# A minibinder against a CinA C-terminal domain

The target was a competence/damage-inducible CinA C-terminal domain protein from Pseudomonadota.

Target sequence: MTPDTSDTALRGLAERLGEAARINHHMLVTAESCTGGWIAKTLTDIAGSSAWFGCGIVAYSYEAKQSLLSVRPQTLEQYGAVSRETVIEMVSGALANTGATIAVAVTGIAGPGGGTDDKPVGTVWIAWKRRGGYPMAEVFHFDGDREAVRRKTVAAALHAMQSLTG

Starting minibinder: MSKKDKERKKRLKKLKELWDMALGPLGVYNFLKENGDRDEKQFKSTIKRFENTYKEIEKIYKKHGDKDSKRYYKKSLKLRKKMQ

This is the structural model for those sequences.
């Protein structure tokens, strides 16, 4: 079976994450590229989310990643925007530039264009980190069209943040 | 700060890093578990990364037996049950 990434399923994930964040006194931040704000939208669909969600950063361009998330120009030049190195700097920058306690960052190639042999369409890097903690990163190779890749990215990002709440 | 205090502080920092490294795979595991057509190589690798981290926490606890290492070892045991 494919992951359930319906609007209802994504809302359910956000509700569980928000409750865990509230109980454990976490403030979430998102740093998004390929998802265009969909993670933040999913979180803010939950009434009362301002108690545990403070900021969503959409850094779609190289320049935005540098100026909003403190991603180094050298990292973008050497590894590209869709890389372990870039997504780790995105998640770390999100924490450093806000008052949040848990961050998630995503960058990837949702398609239909933009893929290469090395990084085909569906390649998405996700990083997640606690304030003062060790950053984690994972690459996914999602199947499906642009919407499917983006929905799967949202679901994976919500699960990643959930793992850091407890 | 005494040498013993520095060693304890360094050990606690390592335990905290290992704990985050153990928590990280949980999120990937939970996402992939819901995916019936999941990448089985990634799923197995995720479980292996957790087990390797768990073993490192266990090793620190068995070597030192102090309050911090015991606490993180107990937490990692609970997390391990979620991965099974």
């Amino acid at each position: 079976m494919t992951p359930d990434t319906s609007d209802t399923a994504l809302r359910g994930l956000a509700e569980r994450l928000g409750e865990a964040a509230r109980i454990n006194h976490h403030m979430l931040v998102t740093a998004e590229s390929c998802t265009g704000g969909w993670i933040a939208k999913t979180l803010t669909d939950i009434a009362g989310s301002s108690a545990w969600f403070g900021c969503g950063i959409v850094a779609y361009s190289y320049e935005a990643k540098q100026s909003l998330l403190s991603v180094r120009p050298q990292t973008l030049e050497q590894y590209g925007a869709v890389s372990r190195e870039t997504v780790i700097e995105m998640v770390s920058g999100a924490l450093a530039n806000t008052g949040a306690t848990i961050a998630v960052a995503v960058t990837g190639i949702a398609g239909p264009g933009g893929g290469t042999d090395d990084k085909p369409v569906g390649t998405v890097w996700i990083a997640w980190k606690r304030r003062g903690g060790y950053p984690m990163a994972e690459v996914f190779h999602f199947d499906g069209d642009r919407e499917a890749v983006r929905r799967k990215t949202v679901a994976a990002a919500l699960h990643a943040m959930q793992s850091l709440t407890g | 700060m005494s040498k013993k205090d520095k060693e304890r502080k360094k050990r606690l920092k390592k335990l905290k890093e290992l704990w985050d490294m153990a928590l990280g795979p949980l999120g990937v595991y939970n996402f992939l578990k819901e995916n019936g057509d999941r990448d089985e190589k990634q799923f197995k690798s995720t479980i292996k990364r957790f087990e390797n981290t768990y073993k490192e926490i266990e090793k620190i606890y068995k070597k030192h037996g102090d309050k911090d290492s015991k606490r993180y070892y107990k937490k990692s045991l609970k997390l391990r049950k979620k991965m099974q």

All structures were computed, and every statement about binding is a prediction drawn from a modeled interface, not a measurement.

## The first helix and the loop beyond it

Round 1 introduced L26M/F31Y/D37Q, and predicted binding was weaker. In the binder's first helix, Leu26 had rested against the target's Ser163, which methionine only grazed. Tyr31 kept the target neighbors of Phe31: Phe140, Phe142, Ala155, Ala156 and His159. In the binder's loop, Gln37 lay against the target's Pro3, where Asp37 had made a backbone hydrogen bond to Met1. A hydroxyl may have been unwelcome in the largely nonpolar site around position 31, but no swap could be singled out.

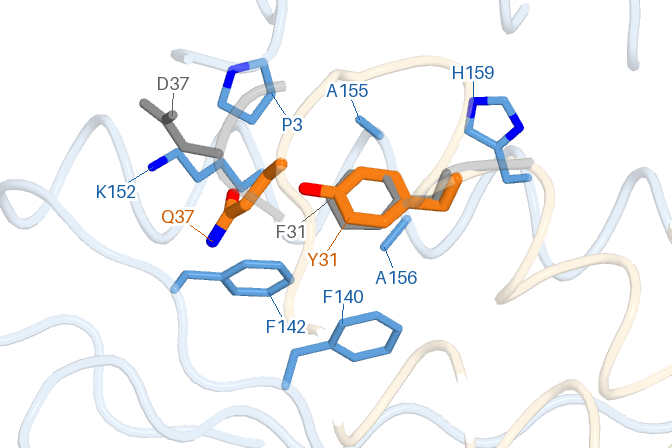
F31Y and D37Q near the target's Pro3, Phe140, Phe142 and His159, with old side chains gray, new ones orange and target residues blue. Only one of the repeated predictions is pictured each time, with dashes for its possible hydrogen bonds; the text follows the consensus of the predictions, so the two can differ.

In round 2, K16E left predicted binding about the same. Neither lysine nor glutamate at this first-helix position held a lasting contact with the target. A salt bridge appeared elsewhere, between the binder's Asp37 and the target's Lys152, without clear benefit. The starting design was kept.

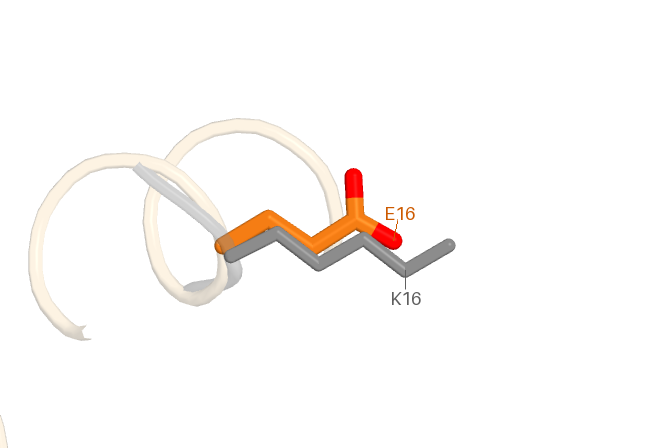
K16E, with no target residue close enough to be drawn.

Round 3 combined K16E/E17K/N35L, and the variant outperformed the starting design in silico. Binder Glu16 again made no persistent contact, but Lys17 settled against the target's Tyr134, which Glu17 had only brushed. In the loop, Asn35 had leaned on the target's Pro3, whereas Leu35 lay against Lys152 and made a backbone hydrogen bond to Asp4. The binder's Phe31 also reached Lys152, and the Asp37 salt bridge returned.

Because K16E and that bridge had done little before, the gain probably involved position 17, position 35 or both. Lysine's hydrocarbon stem offers a nonpolar surface, which could explain both new pairings. All three swaps were carried forward in the best design so far.

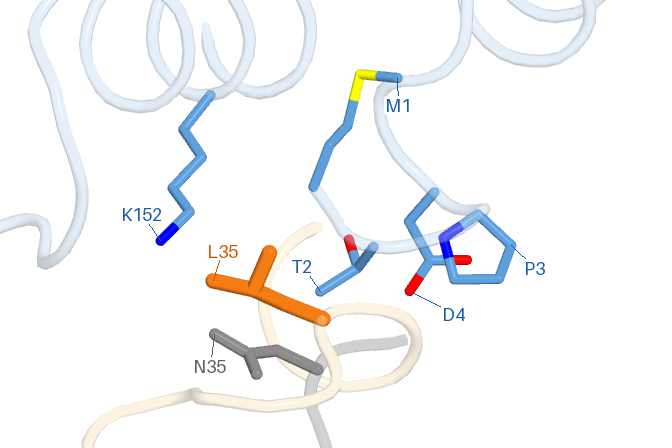
N35L beside the target's Met1, Thr2, Pro3, Asp4 and Lys152.

G36P, in round 4, was predicted to be harmless. The binder's loop glycine had skimmed the target's Thr2 and Asp4, and proline made firmer contact with Thr2. The loop evidently tolerated a more rigid residue but gained nothing from it, and glycine stayed.

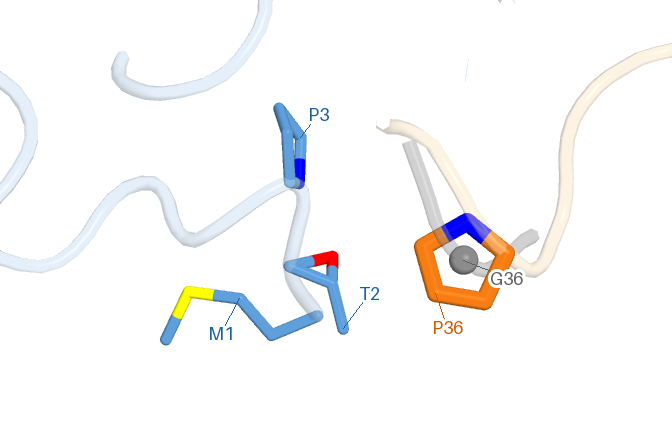
G36P next to the target's Met1, Thr2 and Pro3.

## Side chains along the first helix

Round 5 tested F31M, which made the binder far less likely to bind, by the model. The binder's Phe31 had occupied a site bounded by the target's Phe140 and Phe142 on one side and its helical Lys152, Ala155, Ala156 and His159 on the other. With methionine, no reliable complex was predicted. Nonpolar character alone was apparently insufficient, perhaps because a flexible chain could not replace a broad, flat ring among aromatic neighbors.

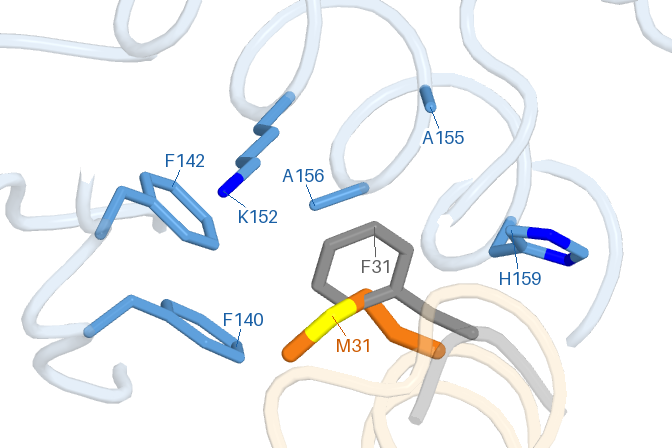
F31M among the target's Phe140, Phe142, Lys152, Ala155, Ala156 and His159.

With A22V/L26F/N30S in round 6, predicted binding was much weaker. Binder Ala22 had made no regular target contact, Leu26 had lain against the target's Ser163, and Asn30 had just reached His159. The variant could not be placed with confidence, so its contacts were unknown. Valine and serine are modest helix formers and phenylalanine adds bulk, so either helix stability or fit might have suffered.

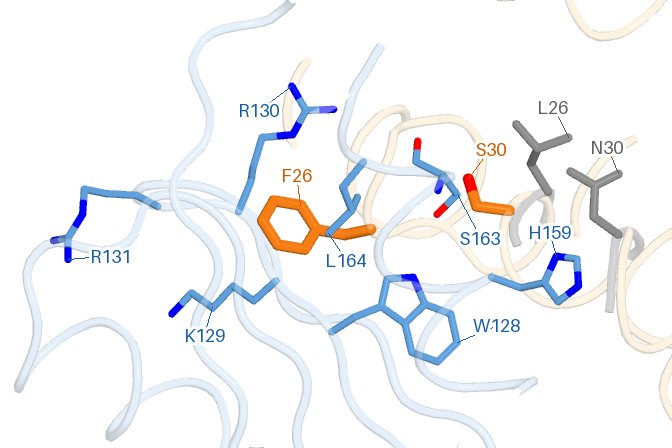
L26F and N30S laid onto the earlier design's pose, near the target's Trp128, Arg130, His159, Ser163 and Leu164.

The swap in round 7, W19L, was predicted to be very harmful. The binder's Trp19 had only a glancing contact with the target's Arg130, yet leucine left the model without a dependable binding arrangement. So slight a contact did not explain the loss, and an effect on the binder's own packing was possible.

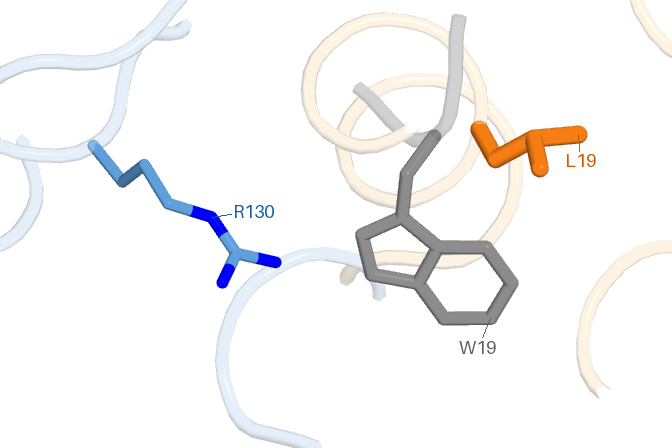
W19L laid onto the earlier design's pose, beside the target's Arg130.

Round 8 brought K17P/L23Q/L26I, which greatly underperformed the best design so far in silico. Binder Lys17 had rested on the target's Tyr134 and Leu26 on Ser163, while Leu23 had touched Leu164 and hydrogen-bonded to Ser163 through its backbone. No trustworthy complex emerged. Proline interrupts a helix's hydrogen bonding, and glutamine would put a polar group against Leu164. Either was a plausible cause, though neither was isolated.

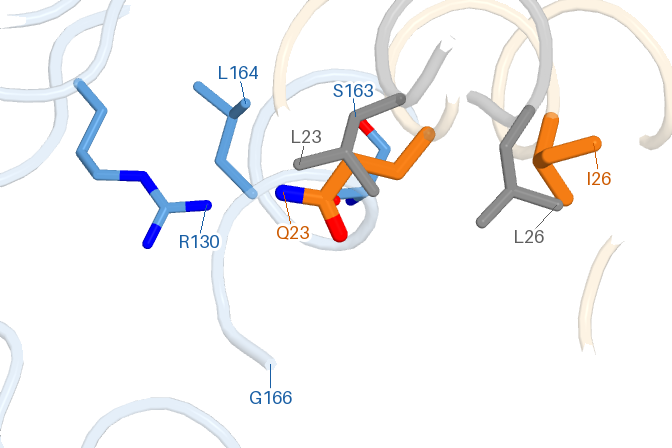
L23Q and L26I near the target's Arg130, Ser163, Leu164 and Gly166.

After F31S in round 9, the design was much less likely to bind, by the model, and its placement was again uncertain. A small, polar serine could hardly span the space that the binder's Phe31 had filled between the target's Phe140, Phe142 and the adjacent helix. Together with the methionine result, this suggested that the site needed the ring's size and shape.

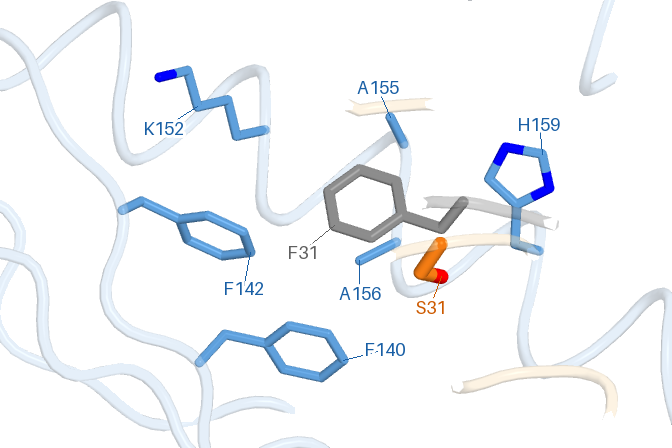
F31S in the site formed by the target's Phe140, Phe142, Lys152, Ala155, Ala156 and His159.

## Charged positions in and away from the interface

Round 10 applied D20I/L35A/D37L, and predicted binding became far weaker. In the binder's first helix, Asp20 had formed a salt bridge with the target's Arg130 and a hydrogen bond to the backbone of Tyr134. Isoleucine could make neither and simply lay against Arg130 and Gly133. Binder Ala35 touched the target's Pro3 in place of Asp4 and Lys152. Leu37 only grazed Met1, escaping the like charge of the target's Asp143 but surrendering the Lys152 salt bridge.

The binder's Leu26, Phe31 and Gln42 also lost their respective packing with Ser163, Lys152 and Phe140. Removing charge pairs at separate parts of the interface probably contributed, although each swap's share was unknown.

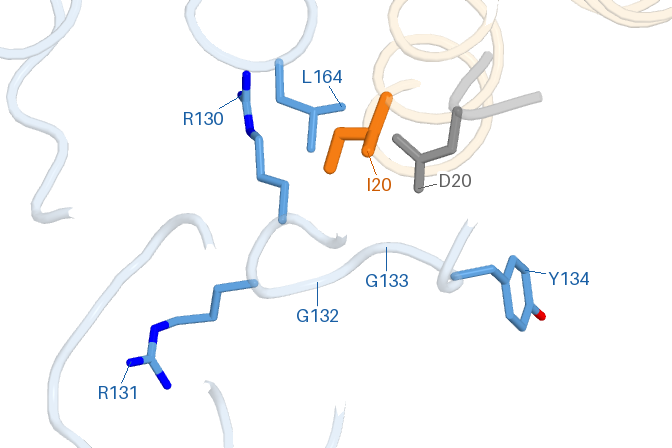
D20I beside the target's Arg130, Gly133, Tyr134 and Leu164.

R80Y made no appreciable difference to predicted binding in round 11. The position lay in the binder's third helix, where neither residue engaged the target. Elsewhere, binder Leu32 met the target's Phe140, while Asp20 and Met21 lost their contacts with Tyr134. These shifts may have offset one another or mattered little, and the swap was not retained.

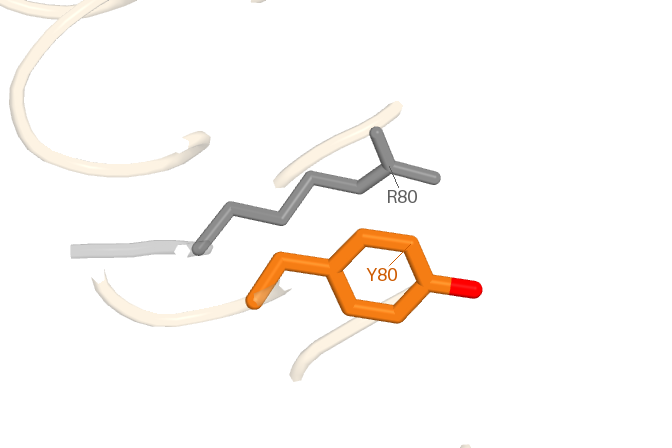
R80Y, with no target residue within drawing distance.

In round 12, K17M performed about as well in silico as the best design so far. Methionine lay against the target's Tyr134 just as the binder's lysine had, suggesting that this contact relied on a long hydrocarbon surface more than on a positive charge. Lys17 remained.

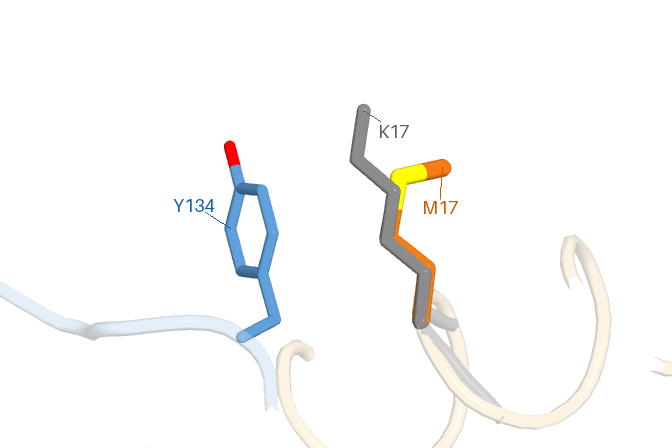
K17M against the target's Tyr134.

The set tried in round 13, D20R/E34K/Q42N, was predicted to be severely harmful, and the model found no convincing complex. Arginine at binder position 20 replaced the salt-bridge partner of the target's Arg130 with a like charge. Lysine at 34 might have been expected to help, since Glu34 sat near the target's negatively charged Asp4. In the binder's second helix, Gln42 had hydrogen-bonded to the target's Glu138 and the Val139 backbone and touched Phe140, and the shorter asparagine may have lacked the reach. The causes could not be separated.

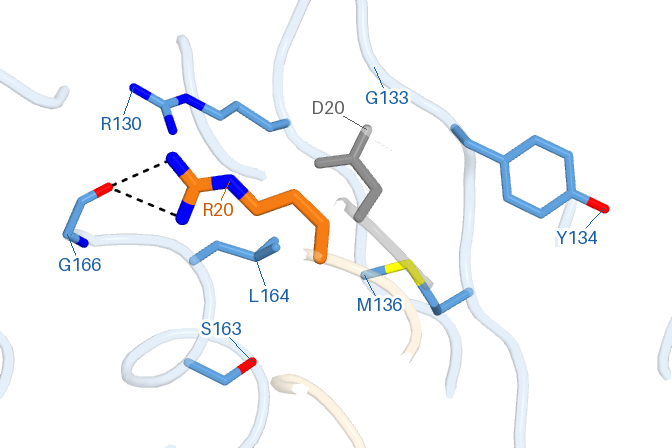
D20R near the target's Arg130, Gly133, Tyr134 and Met136.

## The first helix against the target's sheet and helix

Round 14 made the single swap P25H, and predicted binding was stronger. The binder's Pro25 had no consistent target contact, and histidine only brushed the target's Met136. Binder Leu32 gained contact with Phe140, while Leu26 lost contact with Ser163. These small changes offered no clear explanation. Replacing proline restored a backbone hydrogen-bond donor, which may have let the helix sit better. His25 was carried forward in the best design so far.

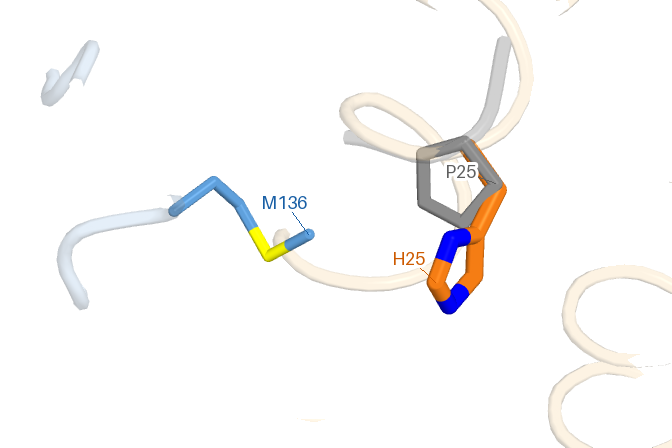
P25H beside the target's Met136.

G27I/H64F/S76A underperformed that design in silico in round 15. Binder positions 64 and 76, in the second and third helices, stayed clear of the target before and after. Gly27 had lightly touched the target's His159 and Ser163, whereas isoleucine pressed against Trp128, Ala160, Ser163 and Leu164. Binder Leu35 also gained contact with Pro3.

However, the binder's Leu23 lost its backbone hydrogen bond to Ser163, Val28 left Phe140, and Phe31 left Lys152. The added bulk at 27 may have wedged the helix away from established contacts, though the distant swaps could also have contributed.

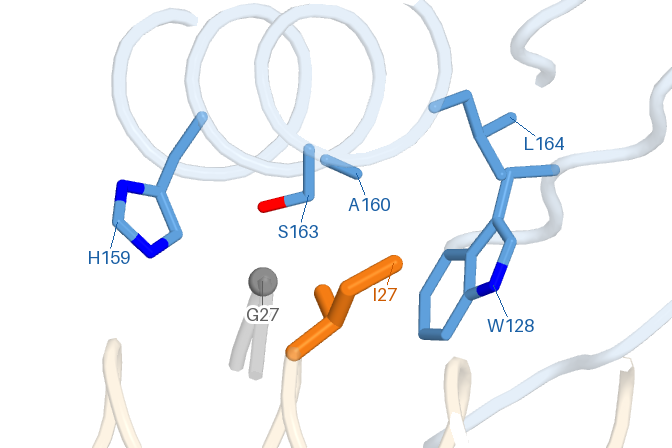
G27I among the target's Trp128, His159, Ala160, Ser163 and Leu164.

With W19M in round 16, the design was about equally likely to bind, by the model. Methionine gave up the faint contact between binder Trp19 and the target's Arg130, and binder Asp20 gained packing against that arginine. Tryptophan thus seemed dispensable, though it was kept. Flexible methionine may have fitted where branched leucine had not, but the two were tested in different backgrounds, and the contacts did not explain the contrast.

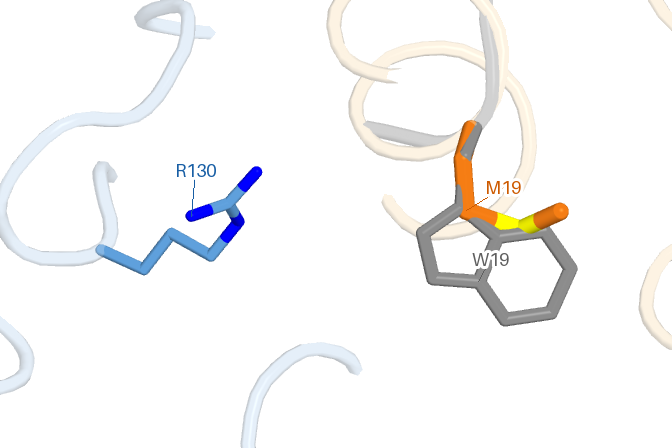
W19M near the target's Arg130.

Round 17 tried V28W, for which predicted binding was far weaker. The binder's Val28 had nestled against Trp128, Glu138 and Phe140 on the target's sheet. With tryptophan, the model could not settle on a credible complex. The large indole was probably too much for a space that valine already filled.

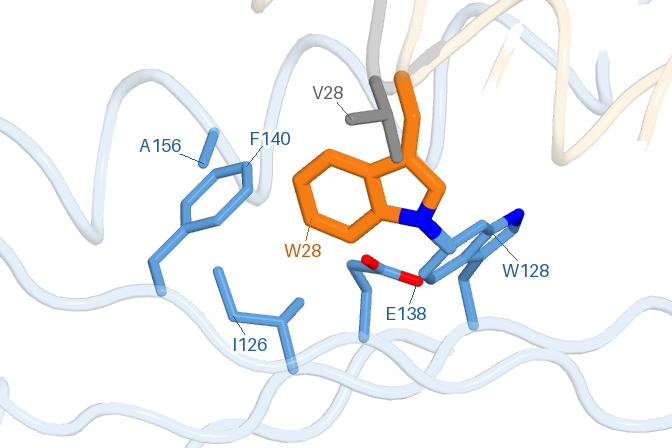
V28W among the target's Ile126, Trp128, Glu138, Phe140 and Ala156.

In round 18, E16I/M21S/G27V underperformed the best design so far by a wide margin in silico. Binder position 16 stayed out of contact, Ser21 lost Met21's packing against the target's Met136, and Val27 reached Trp128 and Ala160. Binder Asp20 now touched Met136 but lost its Arg130 salt bridge and its hydrogen bond to the Tyr134 backbone. As with Ile27, the hydrogen bond from binder Leu23 to Ser163 disappeared. That repetition suggested that branched side chains at 27 displaced the helix, although neither was tested alone.

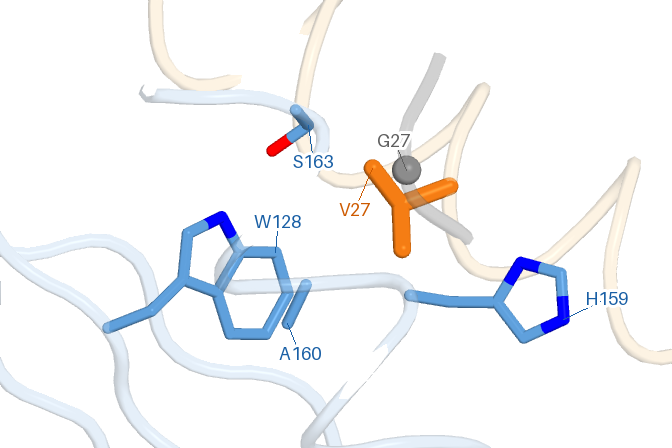
G27V beside the target's Trp128, His159, Ala160 and Ser163.

## The resulting interface

The best design overall came from round 14 and carried K16E/E17K/P25H/N35L. Its interface was modeled with confidence, and its predicted binding was far stronger than that of the starting design.

Final minibinder: MSKKDKERKKRLKKLEKLWDMALGHLGVYNFLKELGDRDEKQFKSTIKRFENTYKEIEKIYKKHGDKDSKRYYKKSLKLRKKMQ

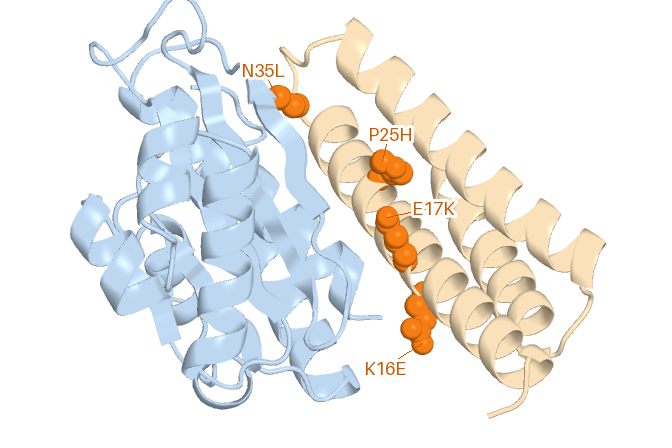
The whole final complex, with the target pale blue, the binder pale orange and the side chains that differ from the start as orange spheres.

The predictions favored a closely fitted first helix. The clearest requirements, from single swaps, were phenylalanine at binder position 31, between the target's Phe140, Phe142 and His159, and a compact residue such as valine at 28, against Trp128 and Phe140. Combined swaps suggested keeping glycine at 27 and nonpolar Met21 and Leu23 against the target's Met136 and Leu164. Lysine and methionine at 17 suited the target's Tyr134 about equally, and histidine was preferred to proline at 25.

Around this core, the favored design paired binder Asp20 with the target's Arg130, Leu35 and Asp37 with Lys152, and Gln42 and Arg49 with Glu138, although none of these was tested alone and Arg49 was never changed. The predictions argued against losing the ring at 31, adding bulk at 28 or placing leucine at 19. Less certainly, they also disfavored branched residues at 27, proline within the first helix, and removing or reversing the charge at 20.